# Fitting a helical minibinder to a YokE-like PH domain

This site asks a binder to cover exposed aromatic and aliphatic side chains while accommodating the acids and lysines among them. Burying the first kind is generally favorable, but burying a charge without a partner is costly. The target is a YokE-like PH domain-containing protein from Flavobacteriaceae, and the binder is an 89-residue miniprotein. All structures and binding outcomes here are computed, with no experiment behind them.

Target sequence: MKKRKENIKKQILKKLEYYRKERGITFFDNPNHHFKENIILDDNELEVLSIKLNRSRKILITTKYIYFINKNILTKILGKDIDRFDYMEFINGEEIIESKSKIKIKLFRFKMYFRIGSYRIVKKDGSFTELTIWKTQFADCLNECVKKLKFVGNKYEAI

Starting binder: MLEELRRYFRAPRLRRIFDEFVDAIRRGDDRRALYLFVRLANANGGAVAGLFRVWRRMNDDTGDDSVDAVRDRHTARRVLHFYYFLARQ

The two are predicted to dock like this:
């Protein structure tokens, strides 16, 4: 039990090592390094990393949850509840171009050039959390966290 | 999987351009990456179809958690962004 959460944390940190270089992504390697936010963790939960999207928006990753902070509002998603992570521009891109709307296509190309994207973390019940992220590295890091938390959540929390 | 995409550029000079393109993406140098992508796309139009095939395989859930696999998935997603920006003009 205690060993399991430490092993999950090590696996996520190792998987995400590529993103350690990114300004705005913080790895919580040291056991004495804690989130600055006053979040009460479960007994089987450890801090892993954080993604600072801007002054008012932050994503916190633990071994169990994804936390979203928007100004003073905190929400969270349990890893085992996750179905998928969607890149909405990749899903919608063909439809936008086929619409032949000059305004829609111009906005789409602007988003692609500046790395602005809409993303959904879709839960098994069909509900979703939608995020606009202006830096693809942050979205890709989050996607890898989502995949890992979904996997470990299904493996260890299925009952 | 980047190695599979690299193989679309058989000429040694084009492979060097591809390697520099990948490096520019990894450094976050978007201007350089876009310039190099345009050169690659002009040299080999077939690379566009290859990009979709590589991206689909990289987005499949393989469970590969290696640092190299994560980096390569990031690179593949960036290539698709450039593809949509350029190829749909």
């Amino acid at each position: 039990m205690k060993k399991r959460k430490e092993n999950i944390k090590k696996q996520i940190l190792k998987k995400l090592e590529y993103y350690r270089k990114e300004r705005g992504i913080t790895f919580f390697d040291n056991p004495n390094h804690h989130f600055k936010e006053n979040i009460i963790l479960d007994d089987n939960e450890l801090e892993v990393l954080s993604i600072k999207l801007n002054r008012s928006r932050k994503i916190l990753i633990t071994t169990k949850y994804i936390y979203f902070i928007n100004k003073n509002i905190l929400t969270k998603i349990l890893g085992k509840d996750i179905d998928r992570f969607d890149y909405m521009e990749f899903i919608n891109g063909e439809e936008i171009i086929e619409s032949k709307s000059k305004i829609k296509i111009k906005l789409f190309r602007f988003k692609m050039y500046f790395r602005i994207g809409s993303y959904r973390i879709v839960k098994k019940d069909g509900s979703f959390t939608e995020l606009t992220i202006w830096k693809t590295q942050f979205a890709d890091c989050l996607n890898e966290c989502v995949k890992k938390l979904k996997f470990v959540g299904n493996k260890y929390e299925a009952i | 999987m980047l190695e599979e995409l690299r193989r679309y550029f058989r000429a040694p000079r084009l492979r060097r351009i591809f390697d520099e393109f990948v490096d520019a993406i990894r450094r976050g140098d978007d201007r350089r990456a876009l310039y190099l992508f345009v050169r690659l796309a002009n040299a080999n139009g077939g690379a566009v179809a290859g990009l979709f095939r590589v991206w689909r395989r990289m987005n499949d859930d393989t469970g590969d958690d290696s640092v190299d696999a994560v980096r390569d998935r990031h690179t593949a997603r960036r290539v698709l962004h450039f593809y949509y920006f350029l190829a749909r003009q």

In the starting model, the binder's fifth helix runs from target Y18 and Y19, past D140 and E144, to F90 and I97. Every edit is made in the binder, and each variant is built on and compared with the incumbent, the best design so far.

## The C-terminal half of helix 5

If R88E is made, the binder is predicted to bind the target far worse. Binder R88 rests against target I97, whereas the glutamate variant cannot be placed reliably on the target. The edit both shortens the side chain and reverses its charge, and either could matter.

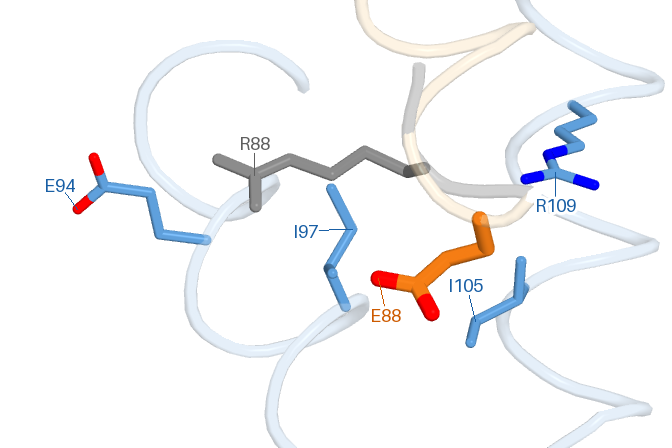
R88E with target E94, I97, I105 and R109, showing the old side chain in gray, the new in orange and target residues in blue. Throughout, dashed lines are the polar contacts of just the one model drawn; a bond that most other predictions lack is treated as absent in the text.

R78K, compared with the incumbent, is predicted to reduce affinity sharply. Binder R78 lies against target T136 and hydrogen-bonds to it; with lysine, no dependable complex emerges. Keeping the positive charge is evidently not enough at this position.

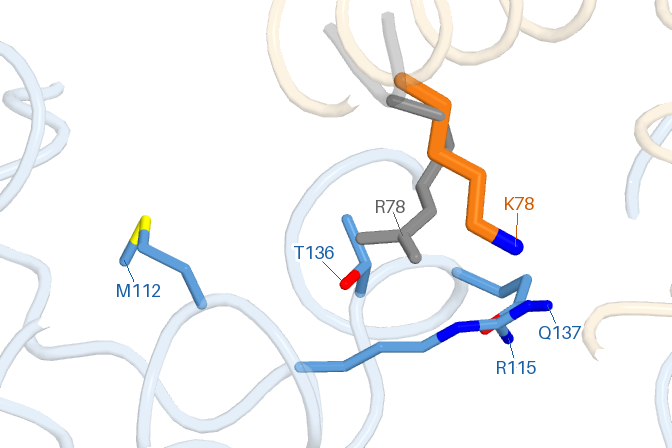
R78K, laid onto the earlier design's pose, with target M112, R115, T136 and Q137.

Against the incumbent, the variant with R78Q, H81Y and F85R loses on predicted affinity. The original residues meet target T136, F90 with M112, and R109, respectively. An arginine at binder position 85 might repel target R109, but the new arrangement is uncertain and no edit can be singled out.

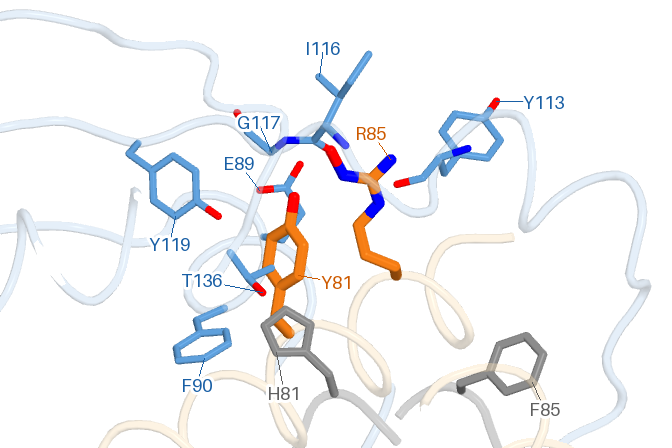
H81Y and F85R with target E89, F90, Y113, Y119 and T136.

## Along helix 5 and its flanks

Once V70N is introduced, the modelled interaction weakens greatly. Binder V70 sits among target K15, Y19 and E144, and the variant has no well-defined docking. A polar amide probably suits the tyrosine ring and the neighboring carbon chains less well than valine does.

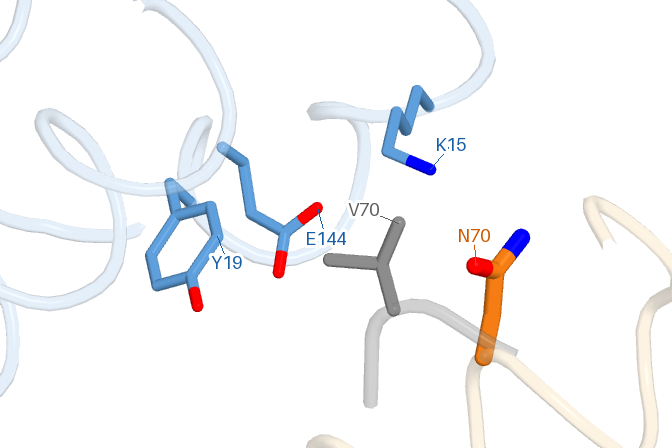
V70N with target K15, Y19 and E144.

For F85E with Q89Y, predicted binding worsens severely. Binder F85 leans on target R109, which the terminal Q89 only grazes. Glutamate could in principle pair with that arginine, but no trustworthy complex supports the idea, and the effects of the two edits cannot be separated.

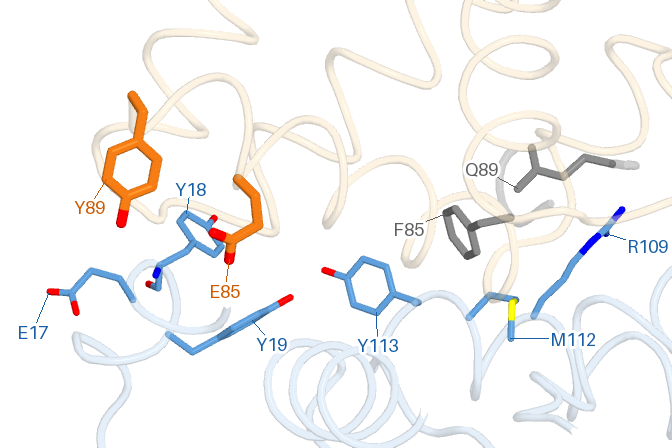
F85E and Q89Y, laid onto the earlier design's pose, with target residues including R109, M112 and Y113.

If H74R and Y84A are made, the binder is expected to bind much less well. Binder H74 contacts target Y18 and Q137 and hydrogen-bonds to D140, while binder Y84 covers target F90, G93, E94 and I97. The variant's placement is unresolved, and losing either ring could be responsible.

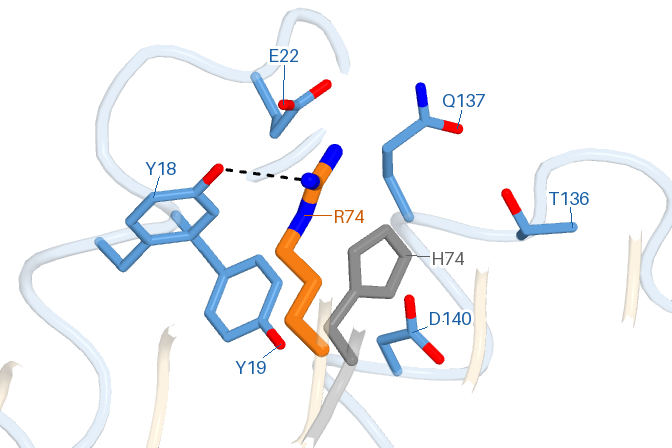
H74R with target Y18, Y19, Q137 and D140.

D30F, D65Q and R77N together are predicted to reduce affinity far below the incumbent's. Each removes a charge used in a salt bridge: binder D30 in helix 3 pairs with target R115, the binder's loop residue D65 with target K15 and K148, and binder R77 with target E144. Lost charge pairing is a plausible cause, though there is no reliable new structure to check.

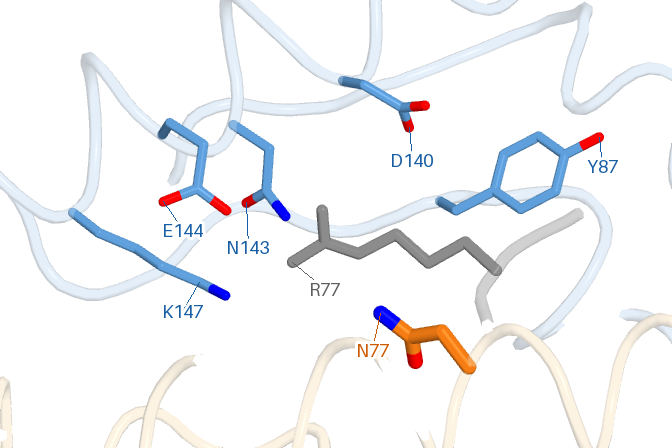
R77N with target Y87, D140, N143, E144 and K147.

## Around target Y87 and F90

Against the incumbent, the variant with L80F and H81I loses heavily on computed affinity. Both original residues touch target F90, and binder H81 also reaches target M112. The variant finds no convincing fit, which suggests that offering this patch more nonpolar surface is insufficient in itself.

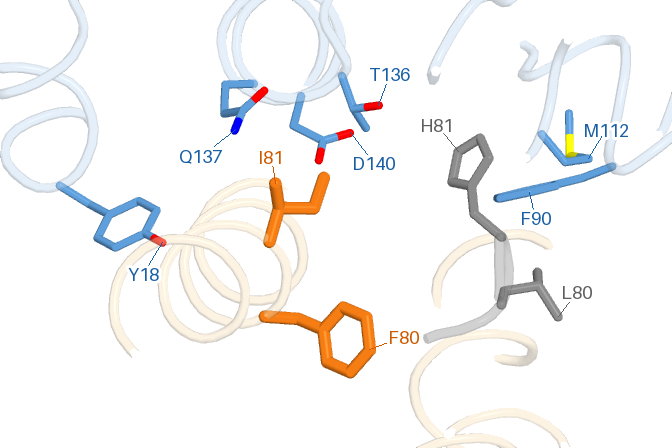
L80F and H81I, laid onto the earlier design's pose, with target residues including F90, M112 and T136.

Once R77H and R78M are introduced, the predicted interaction strengthens greatly. Binder R77 hydrogen-bonds to target Y87 and pairs with E144, but lies near the like charge of K147. Its replacement, H77, hydrogen-bonds to target D140 and nestles among Y87, F90, Y119 and T136. Binder M78 gives up the hydrogen bond to target T136 but packs against it and R115.

The binder also shifts: its W55 reaches target Y87, its N59 hydrogen-bonds to target N143 and K147, and its H81 leaves target F90. The gain may come from this reseating as a whole. Both edits are carried forward.

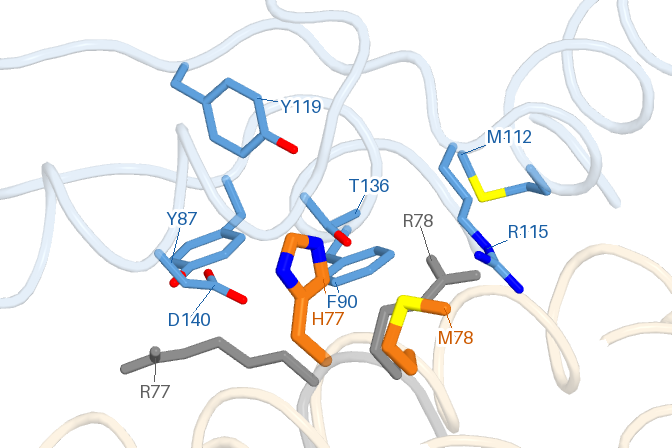
R77H and R78M with target Y87, F90, R115, Y119, T136 and D140.

## The two ends of the interface

For R88M, predicted binding worsens markedly. In the new incumbent, binder R88 has no persistent target contact, yet the methionine variant cannot be docked with confidence. The contacts do not explain this result.

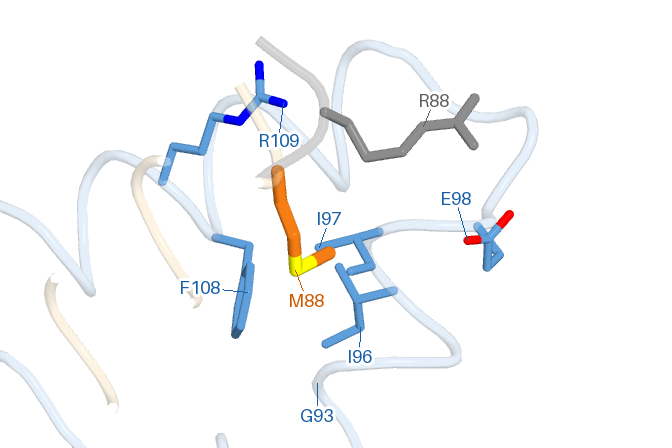
R88M, laid onto the earlier design's pose, with target G93, I96, I97 and F108.

If W55F and V67D are made, the binder is predicted to bind far worse. Binder W55 in helix 4 spans target Y87 and F90, and binder V67 in helix 5 rests on target E17 and Y18. The new geometry is unclear. A smaller ring may cover less surface, or aspartate may be repelled by target E17.

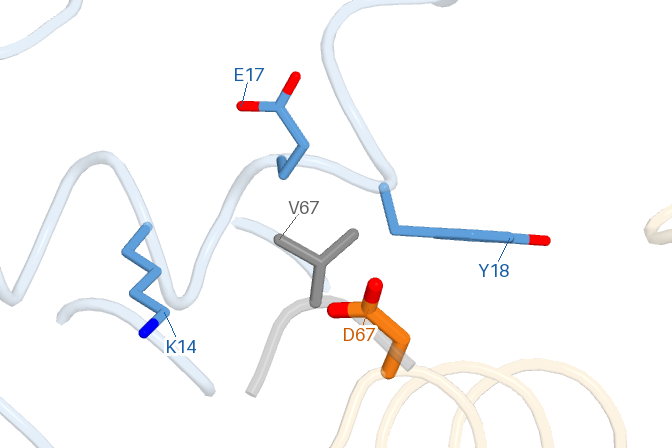
V67D with target K14, E17 and Y18.

G45R, compared with the incumbent, is predicted to enhance affinity. Binder G45 in helix 4 makes no lasting contact, whereas arginine hydrogen-bonds to the backbone of target S99 and S101. Binder N42 now engages target K102 and the I103 backbone, and binder H81 meets target E89. The benefit may come from reaching this loop, or simply from replacing a flexible glycine within a helix. The edit is kept.

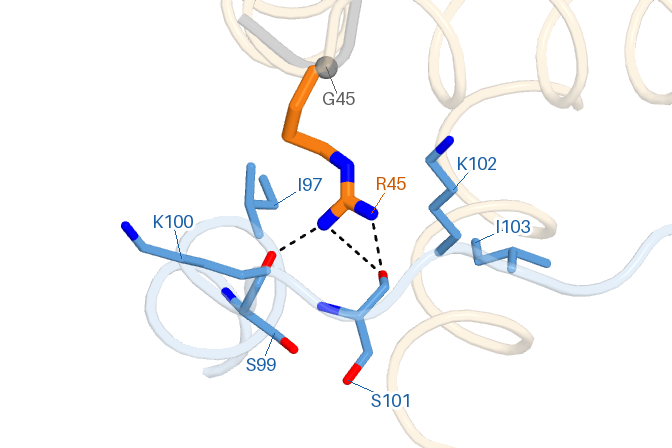
G45R, with the old binder laid onto the new pose, beside target S99, K100, S101, K102 and I103.

## Target M112 and the surrounding surface

Against the incumbent, the variant with D30A, H77R and F82N wins on predicted affinity. Binder D30 and F82 have no stable target partners at this stage, but A30 and N82 both contact target M112. N82 also hydrogen-bonds to the M112 backbone and to target R115. The restored R77 stays against target Y87 and F90, hydrogen-bonds to Y119, and forms a salt bridge with D140 where histidine had a hydrogen bond.

Binder L34 and M78 also close in on target M112, with M78 exchanging target T136 for Y113. Binder H81 loses target T136, and binder V70 loses target K15. Smaller side chains may make room for the target methionine, although no edit is isolated. All three are carried forward.

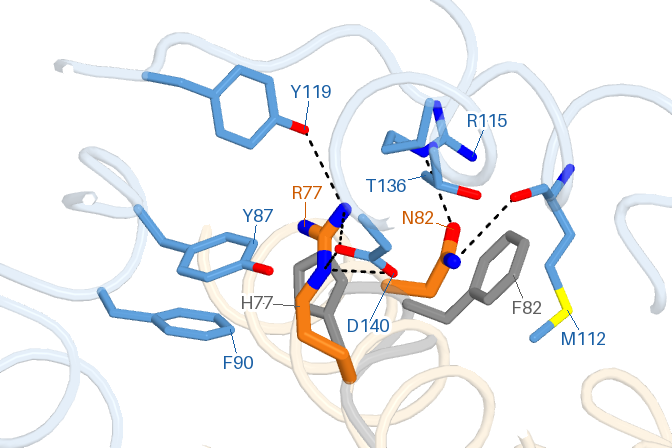
H77R and F82N with target Y87, F90, M112, R115, Y119 and D140.

## From the rim to target D140

Once V67F is introduced, the modelled interaction persists at about the same strength. Phenylalanine touches target E17 and Y18 just as valine does, so the larger ring finds no new partner. Binder H81 gains a hydrogen bond to the target R115 backbone, with no evident benefit. The incumbent keeps valine.

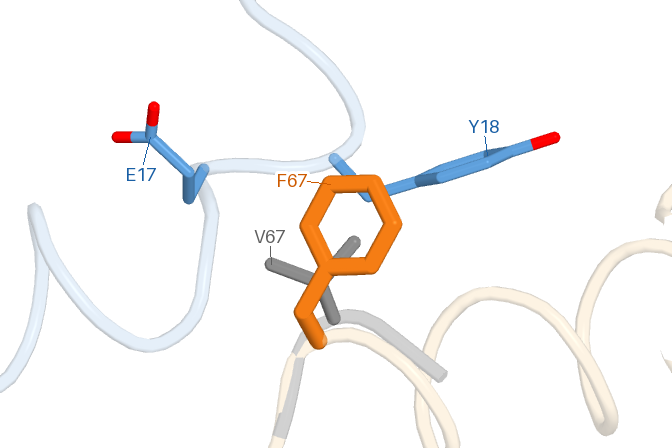
V67F with target E17 and Y18.

For R45E with F52M, predicted binding roughly holds. Binder R45 now hydrogen-bonds to the backbone of target I97 and K100, while E45 has no consistent partner. Binder M52, also in helix 4, keeps phenylalanine's contact with target F90, and binder R77 adds packing against target T136 and D140. Either these changes compensate, or avoiding glycine at position 45 matters more than arginine's hydrogen bonds. Neither edit is kept.

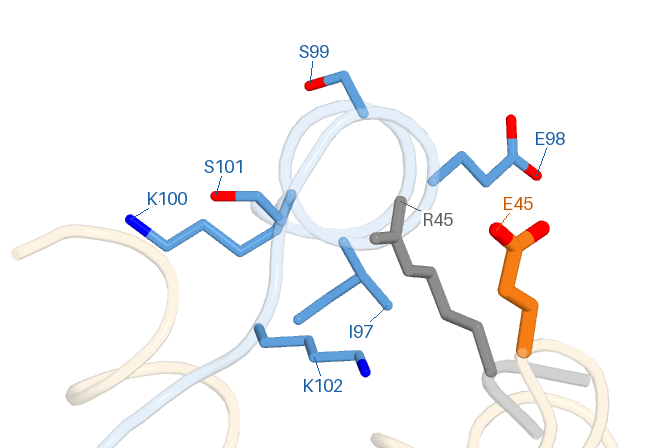
R45E with target I97, E98, S99, K100, S101 and K102.

If H74D and R77L are made, the binder is expected to bind far worse. Binder H74 hydrogen-bonds to target Y19 and D140, and binder R77 pairs with that same aspartate. The variant has no credible placement, probably because it strips target D140 of these partners and sets another acid beside it. The incumbent stands.

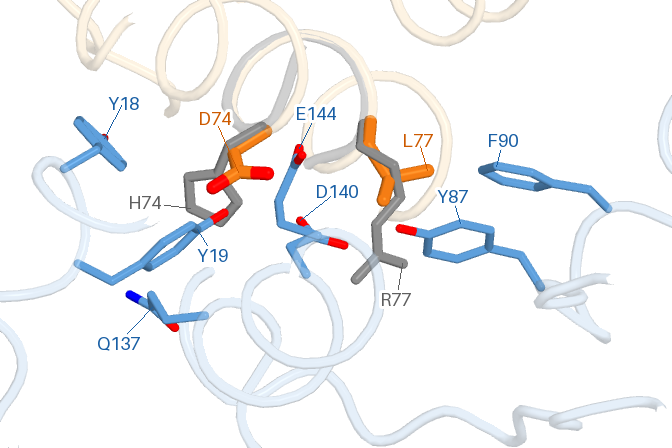
H74D and R77L, laid onto the earlier design's pose, with target Y19, Y87, F90, D140 and E144.

## The whole interface

The best design carries D30A, G45R, R78M and F82N, and is predicted to bind far better than the start.

Final binder: MLEELRRYFRAPRLRRIFDEFVDAIRRGDARRALYLFVRLANANRGAVAGLFRVWRRMNDDTGDDSVDAVRDRHTARMVLHNYYFLARQ

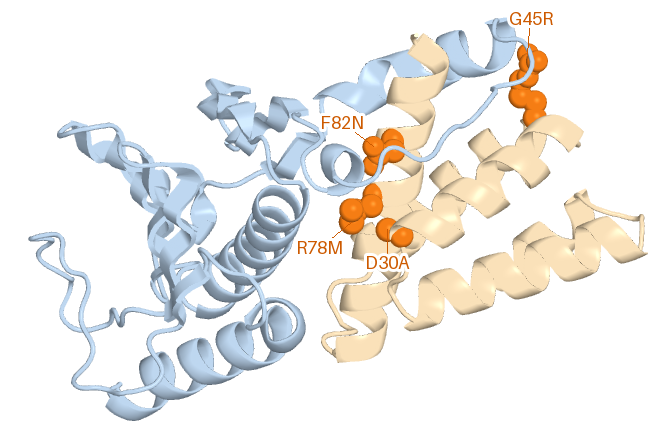
The final complex, with the target pale blue, the binder pale orange and the side chains that differ from the start as orange spheres.

The predictions favor hydrogen-bond donors facing target D140: histidine at binder position 74, and arginine or histidine at 77. Around them they favor nonpolar packing, with binder W55, L80 and Y84 on target F90, and binder V70 against target Y18 and Y19. Target M112 is best served by a small residue at binder position 30, methionine at 78 and asparagine at 82, though these are tested only alongside other edits.

At the edges, the favored design keeps binder D65 beside target K15 and K148, and retains binder F85 and R88. Position 67 accepts valine or phenylalanine, and position 45 fares better with arginine than glycine but may not need a positive charge. The predictions argue against asparagine at 70, lysine at 78, and glutamate or methionine at 88. Less certainly, because the evidence comes from combined edits, they also argue against acids at 67, 74 or 85 and against shrinking the aromatic side chains that cover target F90.